Interviewer: A histidine on a leucine-rich helix marks this site on ribosome-binding factor A from the Parcubacteria group.

The target is: MSNRVVPQDGIPLRGKKVNSLLEREISKIILRDLAFSPEILVTLTRVEATSNLIEAKVYISVYPEKKSDEVIKNLNREVHDIQKKINKLLRMRPVPRIRFVKDEIISHAGKIEQLLSQLKKDEK

The starting minibinder is: SDEERKKKFNELLKGFKEELRKLKKDVLVKYLEEEYDKDMKEFGEDDIEKAVMFVGLKALDVYRMTYIFSKGKVPKKLKKLMKEIMDIILQ

A model of the two together, with the target as the first chain:
């Protein structure tokens, strides 16, 4: 086997590189193409692709928490269109099928609440 | 180039932070400086575009917090700087 052969066709990205690429490109699509109310902060926190790259979970943190289920439902309603844009941007095979899930780790939402609370104290 | 993009982003972010200080939002400036250092350390060597993107997203969070707190009354210069930052990160 030649140790210098690099396939000319698209080489599947490793899991971490796929996660990073999806995080960047999905964030752009969400910001560019989707509108949320100004008081609802929606943040992509991480992507976890499966080792076989068939699926990828896209974790979303939402502030306020009570809007989380609604936002996730709306994102998944738009997922077909988002997937099409990702498929055009990526030259990998397979392209993971994405779905949006709530990020149950509350550190980001808690940080936003901390900052908003601090702003209120500073303003008096 | 990546270097020009980072340089322009840093100029815009400096101005954005200055406007926040004029508004007495120093806690948000500190947060943004901490996130800048974290994201540049984590991604800046391998994926500067992602590092700039994530810092820019934190700047957007800060802008939206300022928007919420002021009930939509955000100074024109801060709004302009946020738009320019978004233009860079969405390229």
């Amino acid at each position: 086997m030649s140790n210098r052969v690099v396939p000319q066709d698209g080489i599947p990205l490793r899991g971490k590189k796929v996660n990073s690429l999806l995080e960047r490109e999905i964030s752009k699509i969400i910001l560019r193409d989707l509108a949320f109310s100004p008081e609802i902060l929606v943040t992509l926190t991480r992507v976890e692709a499966t080792s076989n790259l068939i699926e990828a979970k896209v974790y979303i943190s939402v502030y306020p928490e009570k809007k989380s289920d609604e936002v996730i439902k709306n994102l998944n309603r738009e997922v077909h269109d988002i997937q099409k844009k990702i498929n055009k941007l990526l030259r990998m095979r397979p392209v993971p099928r994405i779905r949006f899930v709530k990020d149950e780790i509350i550190s980001h939402a808690g940080k936003i609440e901390q900052l908003l609370s601090q702003l209120k104290k500073d303003e008096k | 180039s990546d270097e020009e993009r980072k340089k322009k982003f840093n100029e815009l972010l400096k101005g954005f932070k200055e406007e926040l200080r004029k508004l007495k939002k120093d806690v948000l400036v500190k947060y943004l400086e901490e996130e800048y250092d974290k994201d540049m350390k984590e991604f800046g060597e391998d994926d500067i575009e992602k590092a700039v993107m994530f810092v820019g997203l934190k700047a957007l969070d800060v802008y939206r917090m300022t928007y919420i707190f002021s009930k939509g009354k955000v100074p024109k210069k801060l709004k302009k700087l946020m738009k320019e930052i978004m233009d860079i990160i969405l390229q």

How do we compare mutants?

Designer: Each faces the parent, the best design so far. All structures and outcomes come from computation, not experiment. Changes are always in the binder, and three-letter names mean target residues unless I say otherwise.

Interviewer: What about lysine 50 to glutamate with lysine 58 to valine?

Designer: Lysine 50 hydrogen-bonds to Ser20 and pairs with Glu23, while lysine 58 has no stable partner. The mutant is predicted to bind more tightly and becomes the parent. Glutamate 50 forms a salt bridge with Arg24, though either change could explain the gain.

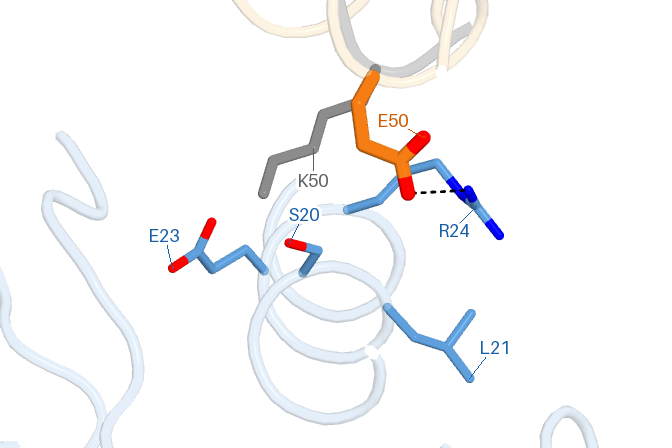
Lysine 50 to glutamate near Ser20, Glu23 and Arg24, with the old side chain gray, the new orange and target residues blue. Dashes in these pictures mark polar contacts in a single prediction; the text counts only contacts that most of the models share.

Interviewer: And leucine 28 to glutamate?

Designer: The leucine rests against Leu115 and Leu119. Replacing it is expected to reduce affinity greatly. No reliable pose emerges, probably because a charge suits that greasy surface poorly.

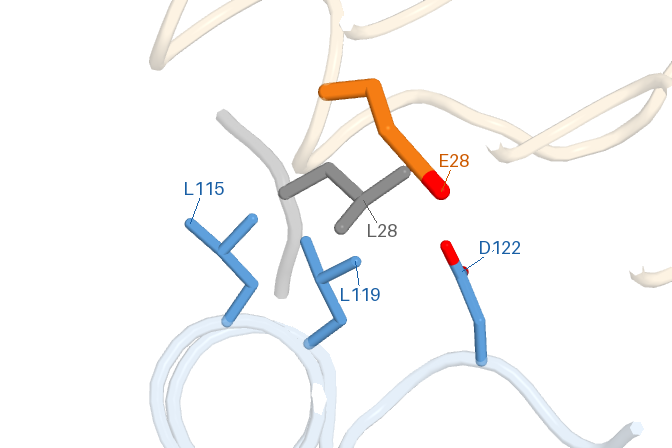
Leucine 28 to glutamate beside Leu115 and Leu119.

Interviewer: Tyrosine 31 to aspartate, with aspartate 46 to tyrosine?

Designer: Tyrosine 31 lies against Lys111 and Leu115; aspartate 46 makes no lasting contact. The pair is predicted to bind more weakly, with its placement uncertain. Losing the ring's packing is a plausible cause, but the changes aren't separated.

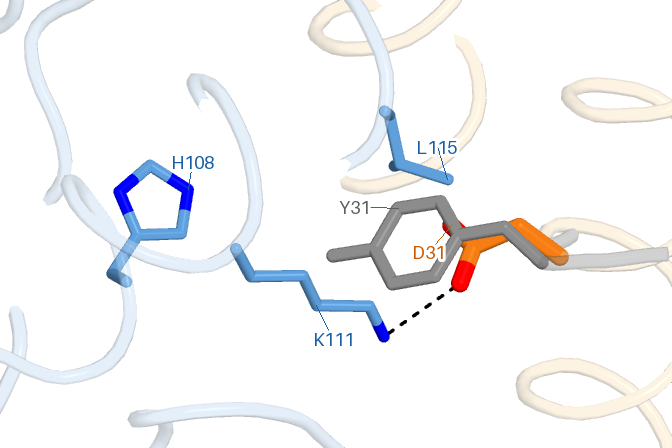
Tyrosine 31 to aspartate near His108, Lys111 and Leu115.

Interviewer: How about methionine 53 to arginine and isoleucine 89 to tyrosine?

Designer: The methionine touches Arg24, Ser27 and Lys28, and the isoleucine grazes Lys28. Expected affinity falls sharply. There is no dependable pose, though arginine might be repelled by those positive neighbours, or tyrosine might crowd them.

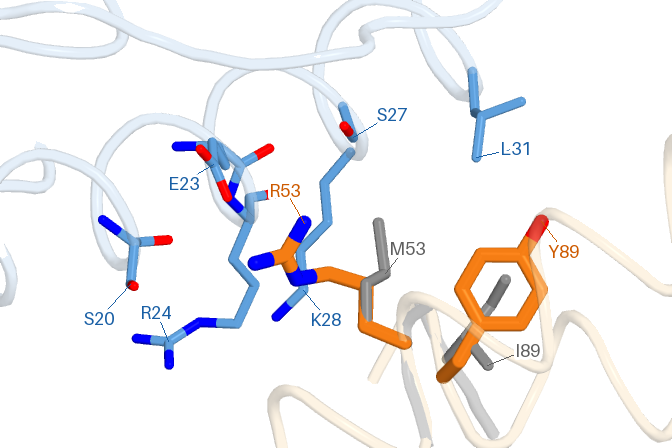
Methionine 53 to arginine and isoleucine 89 to tyrosine, overlaid on the parent's pose near Arg24, Ser27 and Lys28.

Interviewer: Valine 27 to alanine?

Designer: The valine meets Gln118 and Leu119. Predicted binding is about the same, so the parent stays. Alanine keeps only Gln118, suggesting this position's contact with Leu119 is dispensable.

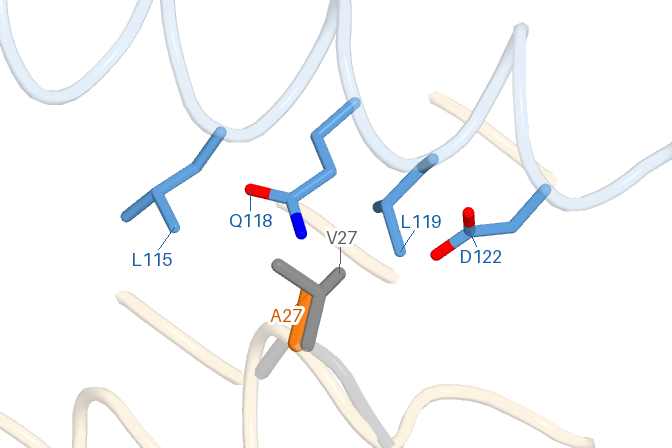
Valine 27 to alanine beside Gln118 and Leu119.

Interviewer: What does leucine 90 to arginine do?

Designer: The leucine nestles against Lys28, Leu31 and Arg32, with a backbone hydrogen bond to Arg32. This mutant is predicted to bind far more weakly and has no convincing pose. Arginine likely trades good nonpolar packing for a positive charge between two others.

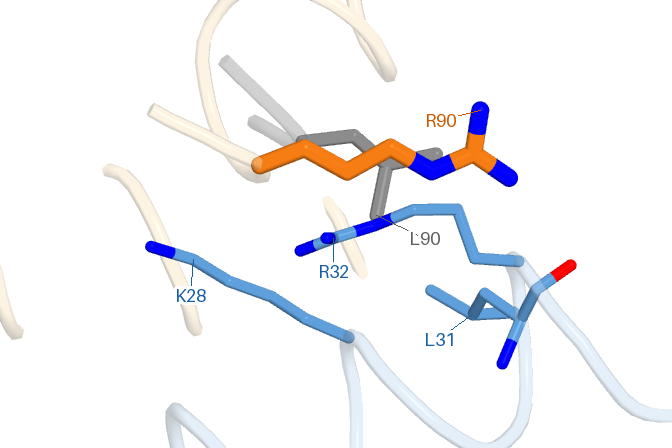
Leucine 90 to arginine near Lys28, Leu31 and Arg32.

Interviewer: Aspartate 61 to tyrosine?

Designer: The aspartate touches Leu41 and hydrogen-bonds to the site's histidine, His108. The change is expected to reduce affinity severely. Without a trustworthy pose, I can only infer that the ring is too large for this spot.

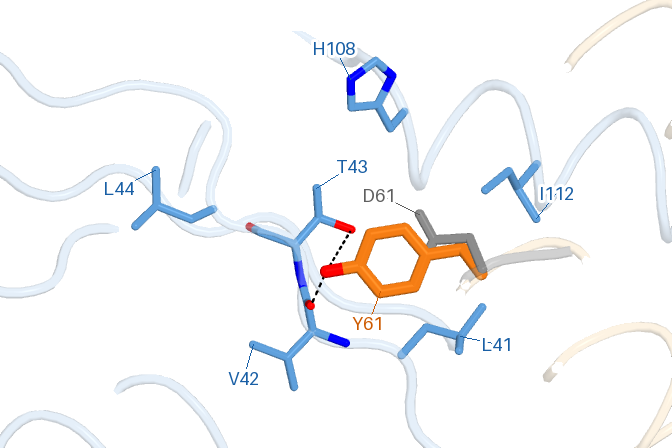
Aspartate 61 to tyrosine near Leu41, Thr43 and His108.

Interviewer: And phenylalanine 69 to leucine?

Designer: The ring contacts Leu119, Lys120 and Glu123. Expected affinity hardly moves, and the parent stands. Leucine reaches Leu116, Leu119 and Lys120, and the binder's Lys25 pairs with Glu123. An aromatic ring seems optional here.

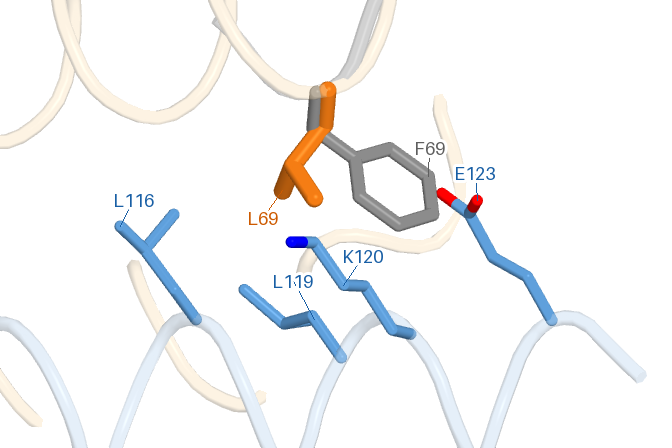
Phenylalanine 69 to leucine among Leu116, Leu119, Lys120 and Glu123.

Interviewer: What about phenylalanine 43 to methionine?

Designer: That phenylalanine has no consistent contact with the target. The mutant is predicted to bind more tightly and is carried forward. Methionine has no steady partner either, and the binder's Glu49 loses its salt bridge to Arg24, so the contacts don't explain the gain.

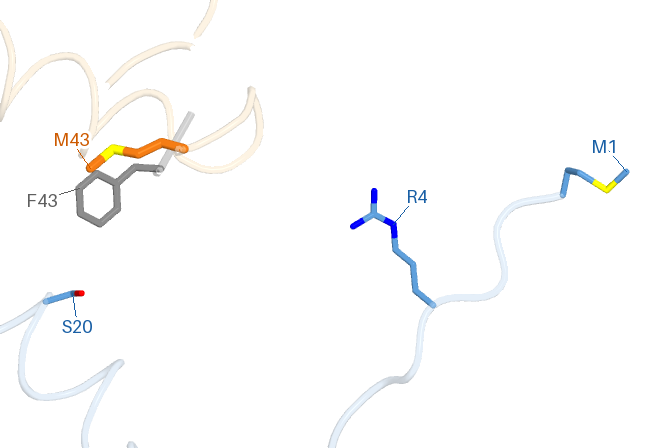
Phenylalanine 43 to methionine, shown with Met1, Arg4 and Ser20.

Interviewer: Leucine 60 to valine together with leucine 90 to lysine?

Designer: Leucine 60 just brushes Leu31, while leucine 90 sits against Lys28, Leu31 and Arg32. Together the changes are expected to reduce affinity. Valine packs against Leu31, and lysine keeps the backbone bond but loses Lys28. Charge repulsion may contribute, though valine could share the blame.

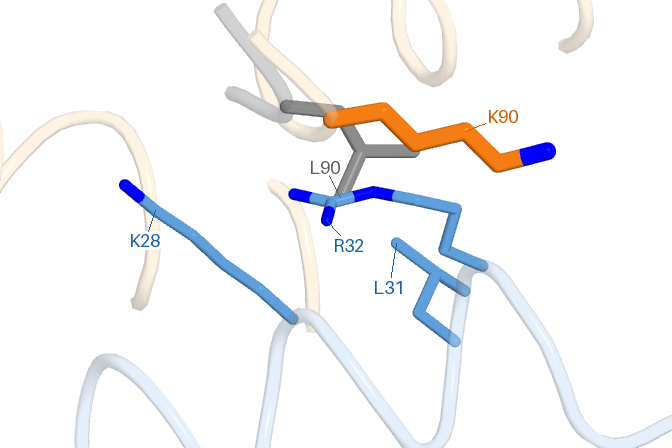
Leucine 90 to lysine near Lys28, Leu31 and Arg32.

Interviewer: Phenylalanine 69 to glutamate?

Designer: The ring still lies along Leu119, Lys120 and Glu123. This change is expected to enhance affinity, giving a new parent. Glutamate touches Leu116 and Lys120, while the binder's Lys25, Val27 and Leu28 pick up Leu116, Leu115 and Ile112, respectively. That shifted packing may help, as may the positive charge of Lys120.

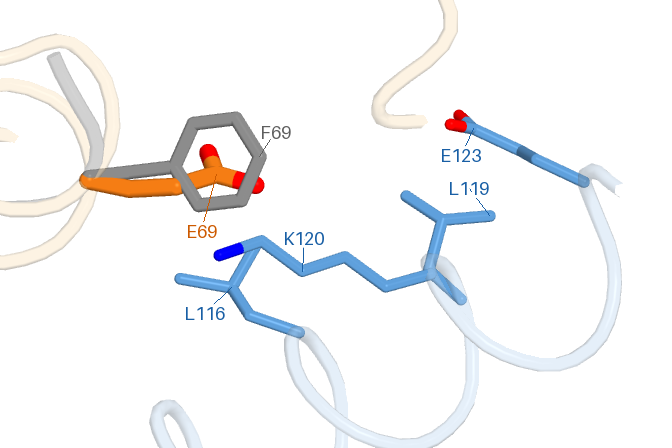
Phenylalanine 69 to glutamate among Leu116, Leu119, Lys120 and Glu123.

Interviewer: How about tyrosine 31 to phenylalanine with methionine 65 to tyrosine?

Designer: Tyrosine 31 now hydrogen-bonds to His108 and touches Lys111, Ile112 and Leu115. The methionine sits among Leu41, Tyr63, Ala109, Ile112 and Glu113. Predicted binding is much weaker, with no settled pose. The missing hydroxyl, a rigid ring at 65, or both could be responsible.

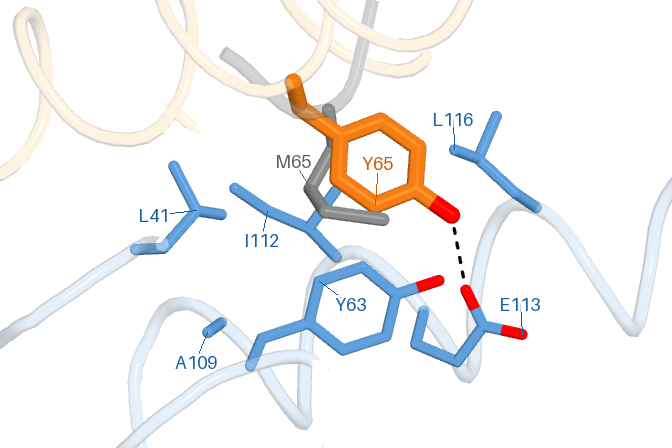
Methionine 65 to tyrosine among Leu41, Tyr63, Ala109 and Ile112.

Interviewer: Valine 58 to leucine and leucine 60 to lysine?

Designer: In this parent the valine touches His108, and the leucine skims Leu31. The mutant is predicted to bind more weakly. Both new side chains contact those same partners, while Arg24 loses salt bridges to the binder's Asp47 and Glu49 and gains one to its Glu50. That exchange, or a charge against Leu31, may be the cost.

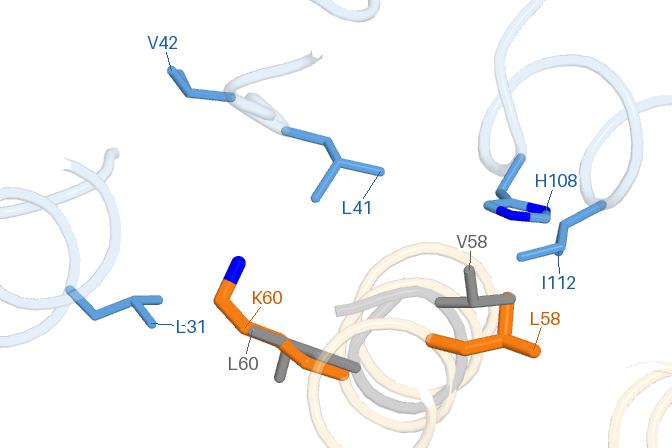
Valine 58 to leucine and leucine 60 to lysine near Leu31, Leu41 and His108.

Interviewer: Aspartate 46 to glutamate with methionine 65 to phenylalanine?

Designer: The aspartate has no regular partner, and the methionine occupies its pocket between Leu41, Tyr63 and the helix bearing Ile112. The pair is expected to reduce affinity greatly. Glutamate stays unengaged; phenylalanine touches Ile112, Glu113 and Leu116 but loses Leu41, Tyr63 and Ala109. A ring probably fits the pocket badly, although that change is never made alone.

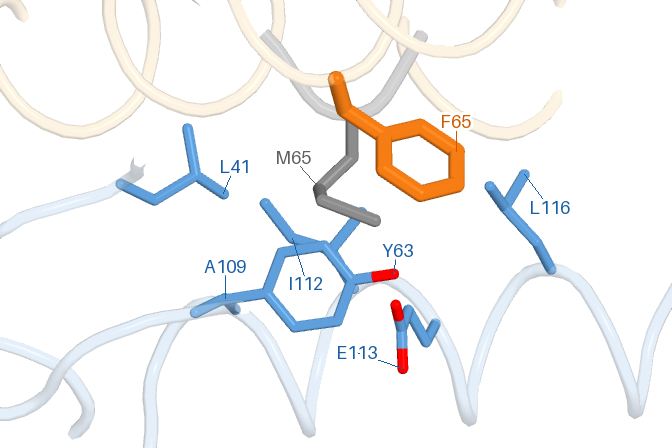
Methionine 65 to phenylalanine near Leu41, Tyr63, Ile112 and Leu116.

Interviewer: And leucine 60 to tyrosine with glutamate 69 to phenylalanine?

Designer: The leucine scarcely reaches Leu31, and the glutamate meets Leu116 and Lys120. Predicted to bind more tightly, this mutant takes over as parent. Tyrosine spans Leu31 and Leu41, phenylalanine touches Glu113 and Leu116, and the binder's Asp61 gains a hydrogen bond to Thr43. Since glutamate outranks phenylalanine in an earlier parent, tyrosine's broader packing is the likelier cause, but it isn't isolated.

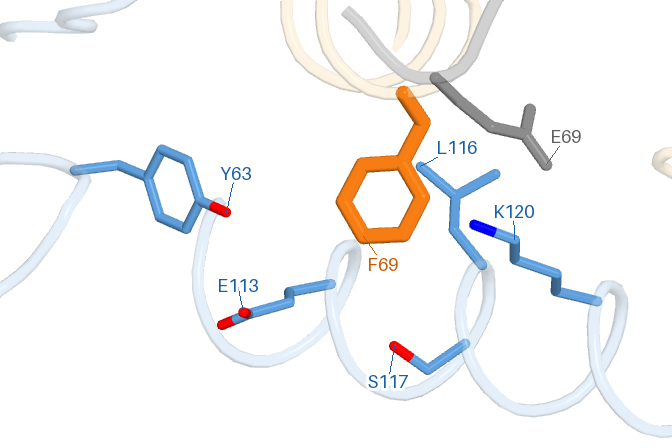
Glutamate 69 to phenylalanine near Glu113, Leu116 and Lys120.

Interviewer: Methionine 86 to leucine with leucine 90 to tyrosine?

Designer: The methionine lightly touches Leu31, and leucine 90 still contacts Lys28, Leu31 and Arg32. Expected affinity drops steeply, and no credible pose remains. Tyrosine may be too bulky there, though the change at 86 could also matter.

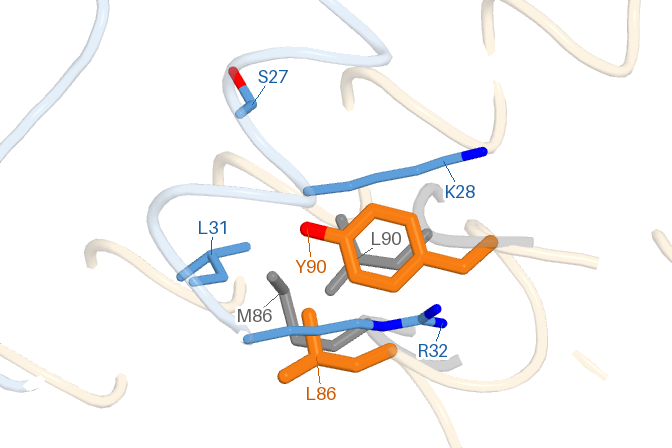
Leucine 90 to tyrosine and methionine 86 to leucine near Lys28, Leu31 and Arg32.

Interviewer: Which design comes out best overall?

Designer: The one carrying lysine 50 to glutamate, lysine 58 to valine, phenylalanine 43 to methionine and leucine 60 to tyrosine, with phenylalanine back at 69. It is predicted to bind far more tightly than the start, through a confidently modelled interface.

Its sequence is: SDEERKKKFNELLKGFKEELRKLKKDVLVKYLEEEYDKDMKEMGEDDIEEAVMFVGLVAYDVYRMTYIFSKGKVPKKLKKLMKEIMDIILQ

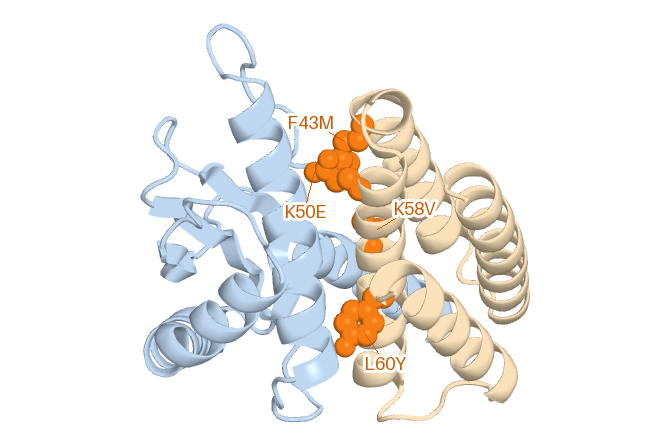
The final complex, with the target pale blue, the binder pale orange and side chains that differ from the start as orange spheres.

Interviewer: So what does this target want from a binder?

Designer: The predictions favor nonpolar packing in three places. Leucine 28 and tyrosine 31 cover the helix around Ile112 and Leu115, flexible methionine 65 reaches Leu41 and Tyr63, and tyrosine 60 and leucine 90 meet Leu31. Hydrogen bonds accompany that packing, from tyrosine 31 to His108 and from aspartate 61 to Thr43. Glutamate 50 and valine 58 are favored as a pair over lysines, and methionine 43 for reasons the contacts leave unclear. Positions 27 and 69 tolerate some variety.

The clearest things to avoid are glutamate at 28, arginine at 90 and tyrosine at 61. Paired changes also argue, less directly, against rings at 65 or 90, aspartate at 31, and positive charges at 53 or 60.